# Tuning a minibinder against a YdhG-like domain-containing protein

The starting design was a 70-residue minibinder that lay against its target, a YdhG-like domain-containing protein, using two helices and the loop between them.

Target sequence: MSSTKTGFSDEERAAMQQRAEELRSTKGLKGAARLAKELESCVEAIDALEGTDQQVASALHRIVTEVAPDLAPKTWYGFPSYARGGNVVVFYQPASKFDTRYGTVGFQQDAALDDGPMWATSFAVVDVTDDVERRLRELVAKAAGTA

Starting binder: QSRKEEFIESIFDEMEDFSPLFNNPEAKFIFDEFFEKLVDAEDGDFDDDEFDDKQDELEKIAKKLEKLRR

Structure prediction before any mutation:
Amino acid sequence: MSSTKTGFSDEERAAMQQRAEELRSTKGLKGAARLAKELESCVEAIDALEGTDQQVASALHRIVTEVAPDLAPKTWYGFPSYARGGNVVVFYQPASKFDTRYGTVGFQQDAALDDGPMWATSFAVVDVTDDVERRLRELVAKAAGTA
Amino acid sequence: QSRKEEFIESIFDEMEDFSPLFNNPEAKFIFDEFFEKLVDAEDGDFDDDEFDDKQDELEKIAKKLEKLRR
């Protein structure tokens, strides 16, 4: 136990509030209207980032649009995220959100990254080089099942 | 309304019990189920006669998180 016995940190409470608001803002929206609202929220989340976080989030957004267009943009606990049928497949967790040394490109259980009995699902990113972009395109295509 | 506030309080109590799991990616998907119950309760007519059934739903969500806690 940490010195706070409440269970949730201030950052975690903010993420919980963002998640509830994400669900409130799309409740009752269907089809194209829901997708448009979720895309708007995703772009707003990316635009609010700075520096390397914005560069990585922007690159991921472009990559998904190009190699995995069936994944729909949204936010998920405030993270730029890309989902199939509402289930997040890949997301970007900004370094600035938790004041960490790196941002994270993460893949969830619906991502088709299986490689025998073990595979990576989370990647630290500190720069968007040509090699990083190439690697992310390969990962996203595989995760979405388009590879 | 009288049982609605009690149900919403139960949602937060259940989530707090599992707070150490919040940053586990699998757990985040399960926490989404609590937020869906919260938003539904806030937005719609809450039928007090359904209270026990709704509490049972929360218990099912908590069991999913309990499997991750080991």
């Amino acid at each position: 136990m940490s010195s706070t016995k409440t269970g949730f940190s201030d950052e975690e409470r903010a993420a919980m509030q963002q998640r509830a608001e994400e669900l409130r803002s799309t409740k009752g929206l269907k089809g194209a209207a829901r997708l448009a609202k979720e895309l708007e929220s995703c772009v707003e989340a990316i635009d609010a980032l700075e520096g390397t976080d914005q560069q990585v989030a922007s690159a991921l957004h472009r990559i998904v649009t190009e190699v995995a267009p069936d994944l729909a943009p949204k936010t998920w606990y405030g993270f730029p995220s890309y989902a199939r049928g509402g289930n997040v497949v890949v997301f970007y967790q900004p370094a600035s959100k938790f004041d960490t040394r790196y941002g994270t490109v993460g893949f969830q259980q619906d991502a088709a990254l299986d490689d025998g009995p073990m595979w990576a699902t989370s990647f630290a990113v500190v720069d968007v080089t040509d090699d990083v972009e190439r690697r992310l395109r390969e990962l996203v295509a595989k995760a979405a099942g388009t590879a | 309304q009288s049982r609605k506030e009690e149900f919403i309080e139960s949602i937060f109590d259940e989530m707090e019990d599992f707070s150490p799991l919040f940053n586990n990616p699998e757990a985040k998907f399960i926490f989404d189920e609590f937020f869906e119950k919260l938003v539904d309760a806030e937005d719609g007519d809450f039928d007090d006669d359904e209270f026990d059934d709704k509490q049972d739903e929360l218990e099912k969500i908590a069991k999913k998180l309990e499997k991750l806690r080991r």

The binder's first helix rested against target G7, F8 and M16. Its second ran from the area around target W76 and Y77 along the helix carrying R19, L23 and R24. All structures and binding effects here came from prediction, and none from bench experiments.

Each round mutated the best binder so far, called the parent.

## Round 1: N23D

Binder N23, in the loop, hydrogen-bonded to target E12. When N23D was introduced, the predicted complex was about as tight as before, so the parent stayed. The aspartate put a negative charge near E12, apparently at little cost, which suggested that the original hydrogen bond contributed little.

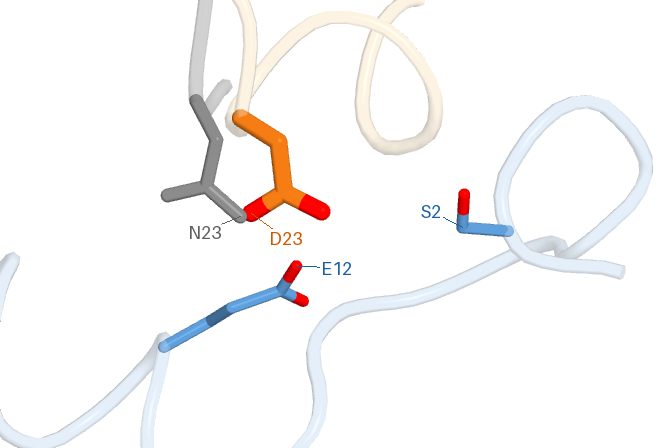
N23D beside target S2 and E12, with the old side chain gray, the new one orange and target residues blue. Each close-up shows one of several predicted models, with close polar atoms joined by dashes; some don't hold up in repeat predictions, and the text doesn't count them.

## Round 2: S19A

Binder S19 lay against target G7 and F8 and hydrogen-bonded to the G7 backbone. S19A was worth a look because it hardly moved predicted binding, and it was not kept. Alanine still touched both residues, so the hydroxyl seemed dispensable.

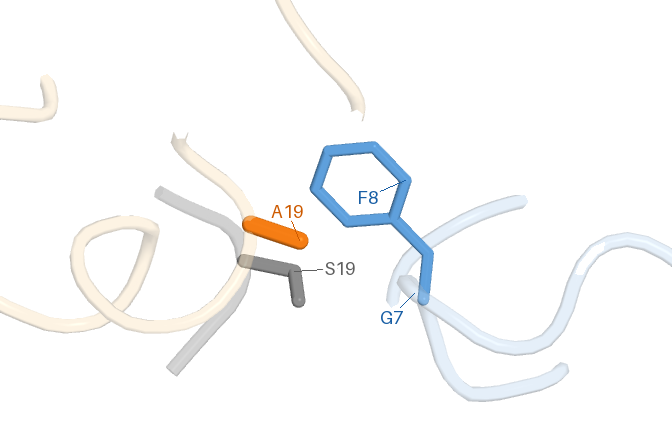
S19A with target G7 and F8.

## Round 3: F29I/V39A

Binder F29 leaned on target W76 and Q108, and V39 on target L23, R24 and K27. There was reason to expect much weaker binding from F29I/V39A. Isoleucine made no lasting contact, and alanine only grazed R24. Shortening the valine plausibly uncovered a nonpolar patch, though either mutation could have been responsible.

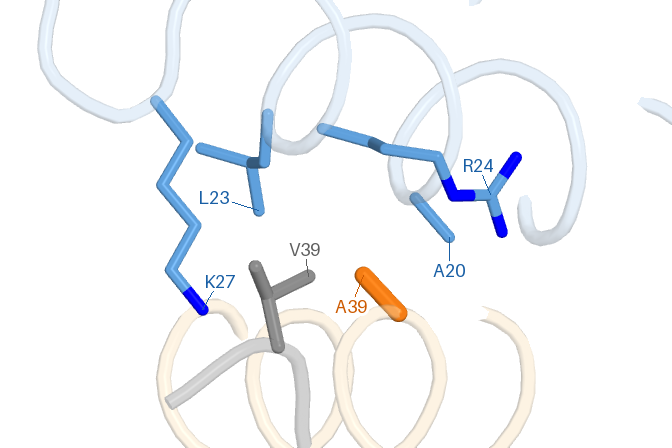
V39A with target A20, L23, R24 and K27.

## Round 4: F35I/E42F

Binder F35 nestled against target M16, R19 and Y77, while E42 formed a salt bridge with target R24. In a word, the prediction for F35I/E42F was worse, and by a lot. The binder could not be placed reliably. Giving up both a flat ring and a charge pair may have been too much.

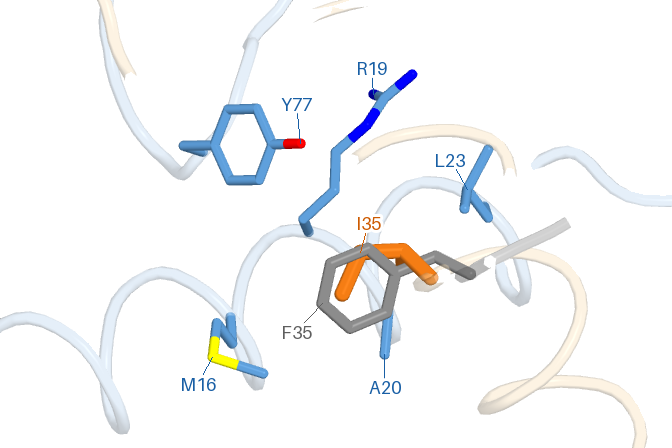
F35I with target M16, R19, L23 and Y77.

## Round 5: D32Y

Binder D32 made a salt bridge with target R19 and hydrogen bonds to target W76 and Y77. With D32Y introduced, the modelled complex was far weaker, and its arrangement uncertain. A bulky, neutral ring probably could not replace a compact carboxylate serving all these partners.

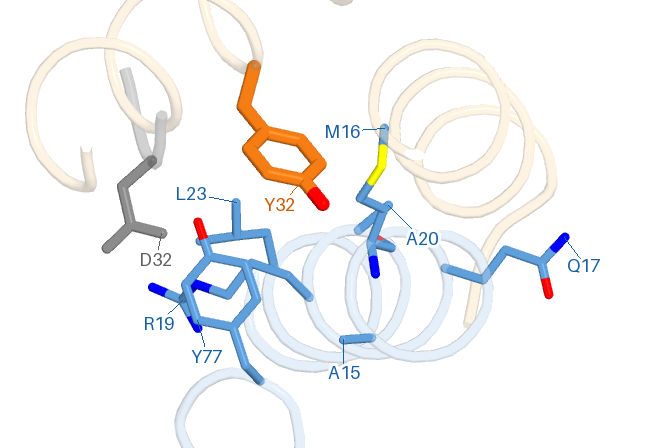
D32Y overlaid on the parent's pose, near target M16, R19 and Y77.

## Round 6: S19F/F35M

Binder S19 sat by target G7 and F8, and F35 by target M16, R19 and Y77. S19F/F35M deserved a look because it impaired predicted binding. Both replacements kept those neighbors, and methionine added target A20. However, the binder shifted, pulling its F22 off target F8 and M16. Extra bulk at binder position 19 or a changed fit at 35 could have moved it.

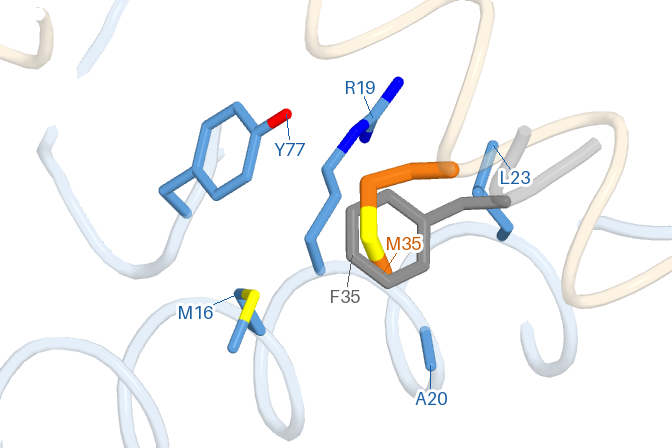
F35M with target M16, R19, A20 and Y77.

## Round 7: E26V/F29A

Binder E26 only brushed target Q109, while F29 rested on target W76 and Q108. There was reason to expect stronger binding from E26V/F29A, and it became the parent. Neither new side chain made much contact, but backbone hydrogen bonds appeared between binder P25 and target Q108, and between binder D32 and target Y77. Shedding a ring and a charge may have let the helix settle closer.

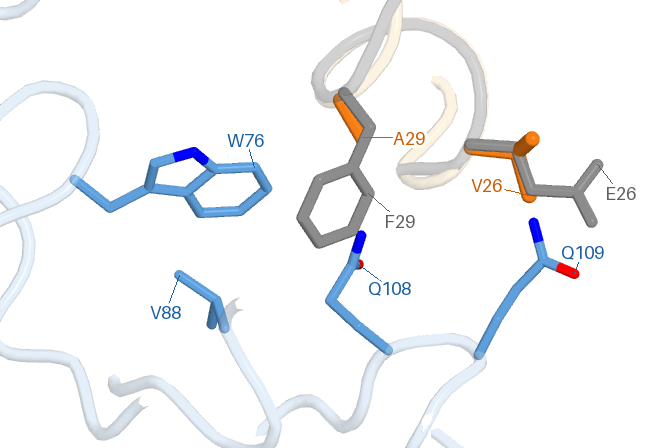
E26V/F29A with target W76, V88, Q108 and Q109.

## Round 8: P25Y/K28M

Binder P25 had a backbone hydrogen bond to target Q108. Binder K28 had one to target Y77 and lay across W76 and Y77. My one-word summary of the prediction for P25Y/K28M was better, and both mutations were carried forward.

The backbone bonds survived. Tyrosine reached target F91 and Q93, hydrogen-bonding to the latter, while methionine added target F79. Both likely suited this aromatic surface, one by offering a ring and the other an uncharged, flexible chain.

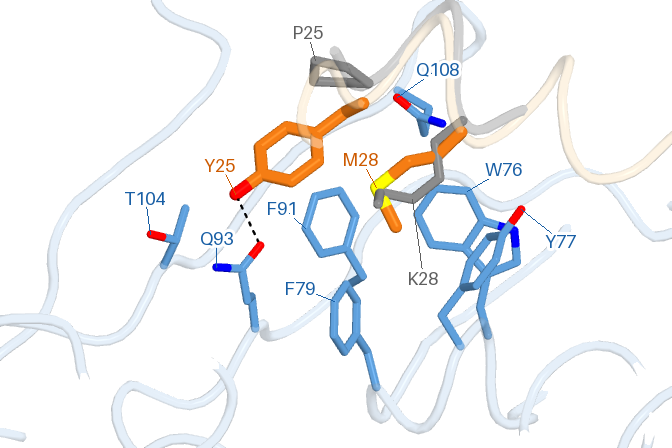
P25Y/K28M with target W76, Y77, F79, F91, Q93 and Q108.

## Round 9: N23K

Binder N23 had started out hydrogen-bonded to target E12. When N23K was introduced, the predicted complex was tighter, making this the new parent. Lysine formed a salt bridge with E12 and lay against target F98. Since aspartate had cost little here, the longer reach may have mattered alongside the positive charge.

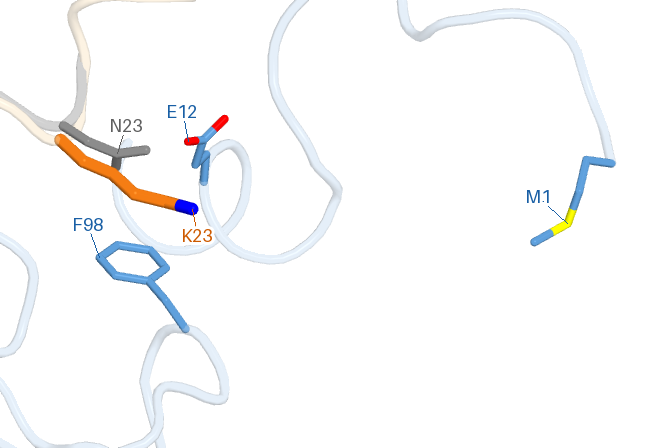
N23K with target M1, E12 and F98.

## Round 10: F22M

Binder F22 sat among target F8, E12, M16 and Y77. F22M was worth a look because it severely impaired predicted binding. No dependable binding arrangement emerged. Methionine is also hydrophobic, so the ring's breadth and rigidity were probably what this site needed.

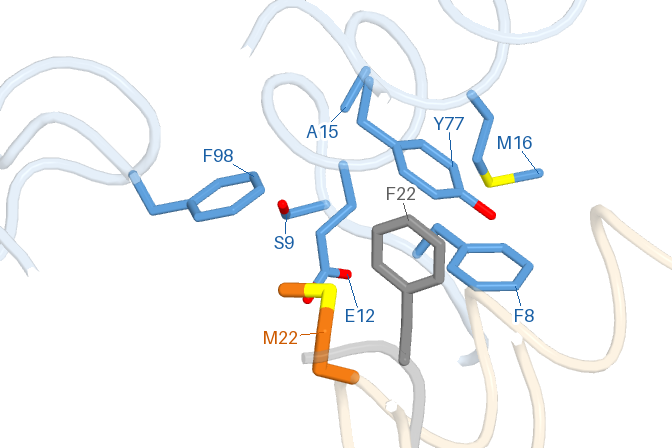
F22M overlaid on the parent's pose, near target F8, E12, M16 and Y77.

## Round 11: I8F/F22M

Binder I8 had no consistent target contact, whereas F22 touched target F8, E12, M16 and Y77. There was reason to expect far weaker binding from I8F/F22M. Placement was again unreliable. F22M alone had done the same, and a ring added away from the interface evidently offered no rescue.

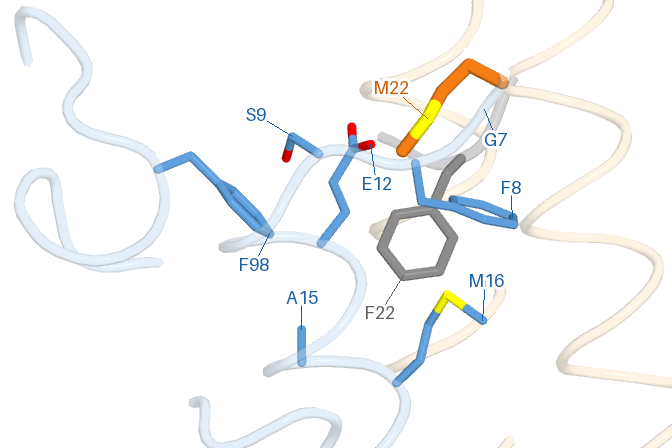
F22M overlaid on the parent's pose, near target G7, F8, E12 and M16.

## Round 12: F35Y/D43E

Binder F35 contacted target M16, R19 and Y77, and D43 now paired with target K27. Summed up in a word, F35Y/D43E was predicted to be worse, drastically so, with no trustworthy placement. Both changes were chemically modest. The added hydroxyl may have fitted poorly, but the longer acid could not be ruled out.

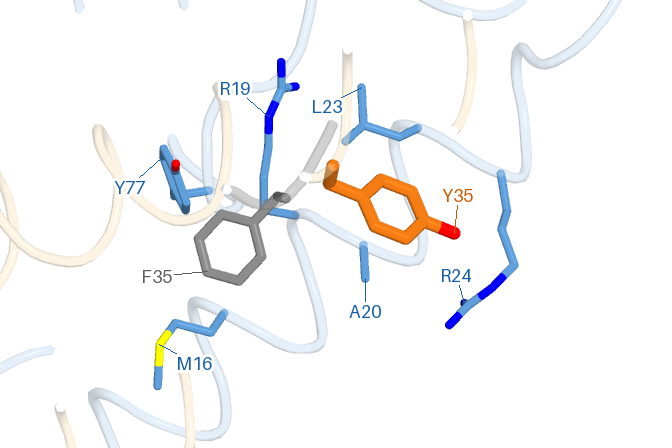
F35Y with target M16, R19, A20, L23 and Y77.

## Round 13: V26E

Binder V26 only skimmed target Q108 and Q109. Once V26E restored the original glutamate, the computed complex was far weaker. Glutamate just grazed Q109, while binder M15 and F22 lost touch with target M16, and F22 also left target F8. The local contacts did not explain so large an effect, but it suggested that valine had contributed in round 7.

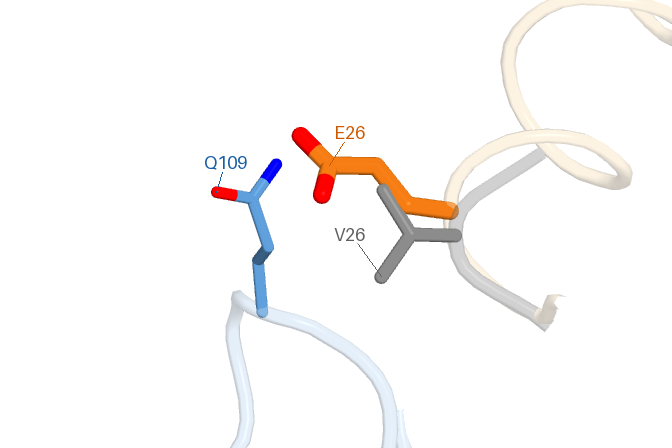
V26E beside target Q109.

## Round 14: D32S

Binder D32 tied together target R19, W76 and Y77. D32S merited a look because it sharply reduced predicted binding, leaving the binder's position unresolved. Serine is small and polar, yet it did no better than tyrosine, pointing to a need for the carboxylate itself.

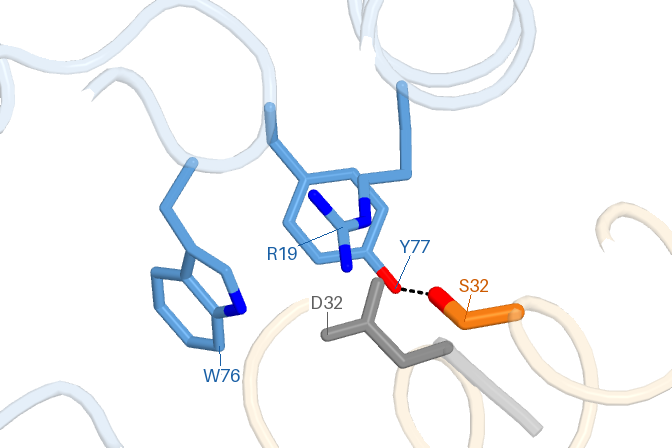
D32S with target R19, W76 and Y77.

## Round 15: Y25T/F35R

Binder Y25 covered target F91, Q93 and T104, and F35 met target M16, R19 and Y77. There was reason to expect much weaker binding from Y25T/F35R, for which no convincing complex emerged. The pair removed two rings and may have put a positive charge beside target R19.

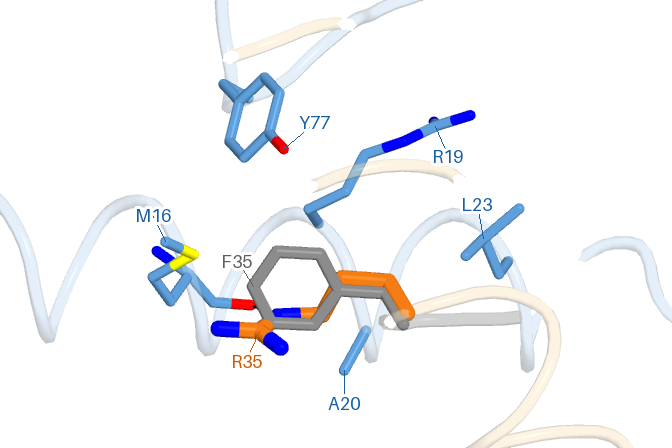
F35R with target M16, R19, L23 and Y77.

## Round 16: M28F/D32E

Binder M28 lay on target W76, Y77 and F79, next to binder D32 and its links to target R19, W76 and Y77. My word for the M28F/D32E prediction was worse, by a wide margin.

Phenylalanine kept methionine's partners, and glutamate kept the salt bridge. However, the side-chain hydrogen bond to Y77 vanished, as did binder F35's contact with that residue. Either larger side chain may have disturbed a close fit.

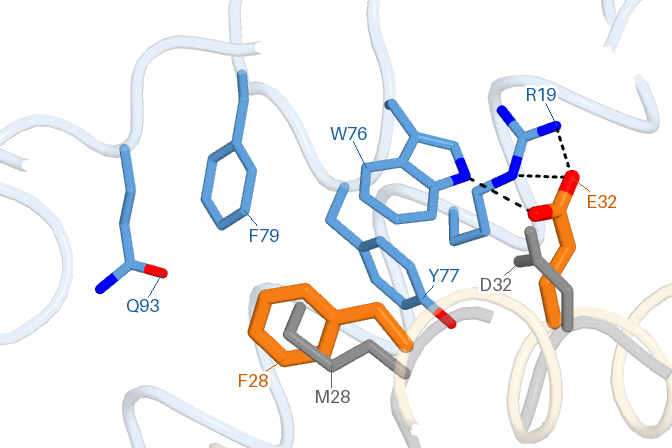
M28F/D32E with target R19, W76, Y77 and F79.

## Round 17: Y25T/F35M

Binder Y25 reached target F91, Q93 and T104, while F35 touched target M16, R19 and Y77. When Y25T/F35M was introduced, the predicted complex was much weaker. Threonine retained only the backbone bond to target Q108, and methionine traded Y77 for target A20. Lost aromatic contact at either site was a plausible cause.

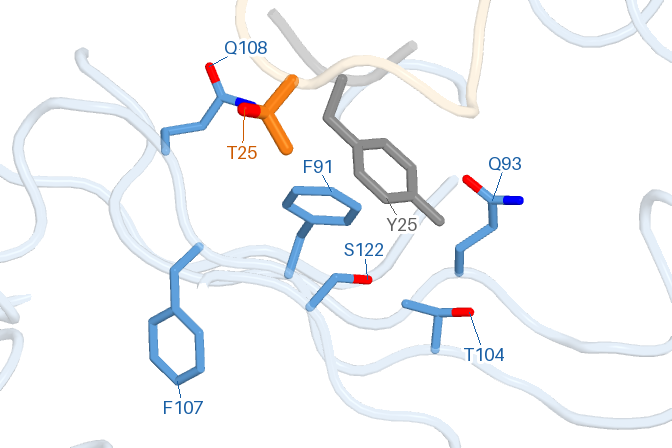
Y25T with target F91, Q93, T104 and Q108.

## Round 18: F22I/Y25H

Binder F22 contacted target F8, E12, M16 and Y77, and Y25 hydrogen-bonded to target Q93 beside F91 and T104. F22I/Y25H was worth a look because it impaired predicted binding. Isoleucine no longer reached M16 or Y77, while histidine held F91 and the Q93 bond but lost T104. Both probably covered too little surface.

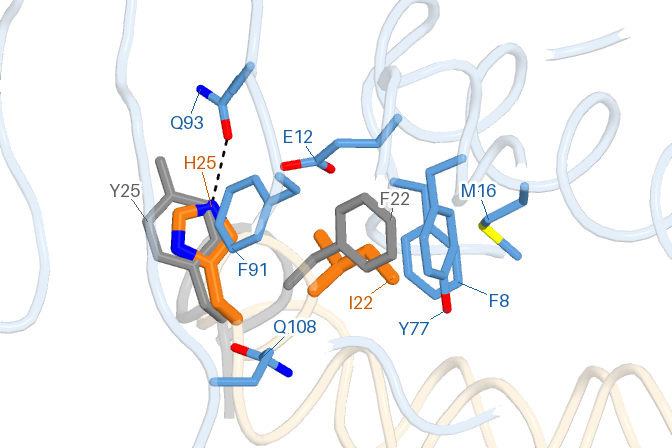
F22I/Y25H with target F8, E12, M16, Y77, F91 and Q93.

## Round 19: Y25M/F31M

Binder Y25 engaged target F91, Q93 and T104, and F31 leaned on target F8. There was reason to expect far weaker binding from Y25M/F31M. Methionine at 25 touched target F91, G106 and T121 but lost Q93, while the one at 31 left F8 and scarcely reached target Y77. Flexible chains seemed poor substitutes for these rings, though their effects were not separated.

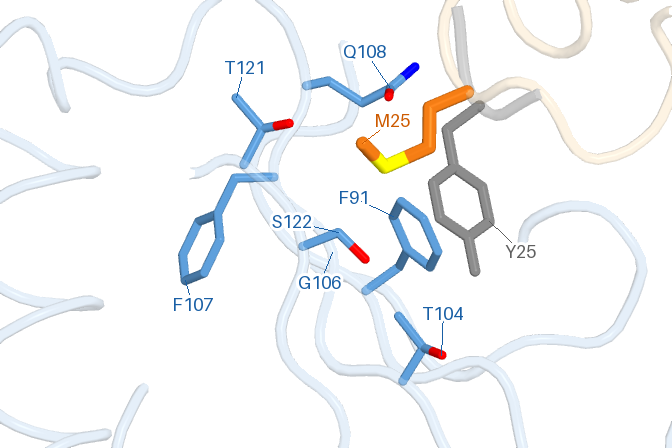
Y25M with target F91, T104, G106, Q108 and T121.

## The resulting design

The best design was the parent from round 9, carrying N23K/P25Y/E26V/K28M/F29A. It was predicted to bind far better than the start, with a confidently modelled interface.

Final binder: QSRKEEFIESIFDEMEDFSPLFKNYVAMAIFDEFFEKLVDAEDGDFDDDEFDDKQDELEKIAKKLEKLRR

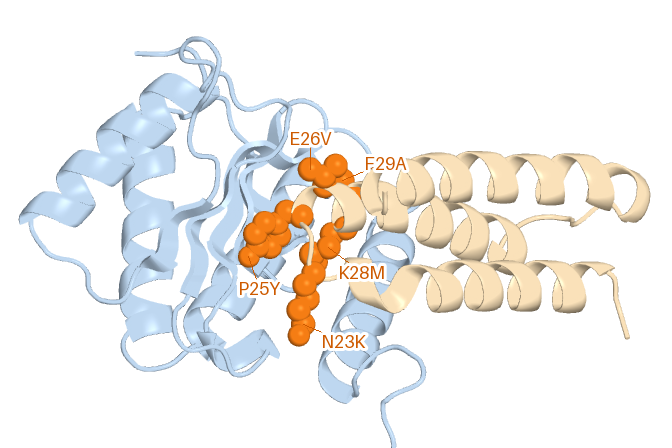
The final complex, with the target pale blue, the binder pale orange and side chains changed from the start shown as orange spheres.

## What this target wants

The predictions favored a short acid at binder position 32, linking target R19, W76 and Y77, and phenylalanine at 22, against target F8 and M16. Single mutations also supported lysine at 23, reaching target E12 and F98, and valine over glutamate at 26.

Evidence for other binder positions came from paired mutations. It favored tyrosine at 25 for target F91 and Q93, methionine at 28 for the aromatic patch around target W76, and alanine at 29. It also favored keeping F31, F35 and V39 as nonpolar contacts, with acids facing target R24 and K27. Binder position 19 accepted either serine or alanine.

The modelling argued against replacing the rings at binder positions 22, 25, 31 and 35, removing the carboxylate at 32, or enlarging 28 and 32 together. Shape appeared to matter as much as chemical class, since even conservative swaps came with large predicted losses.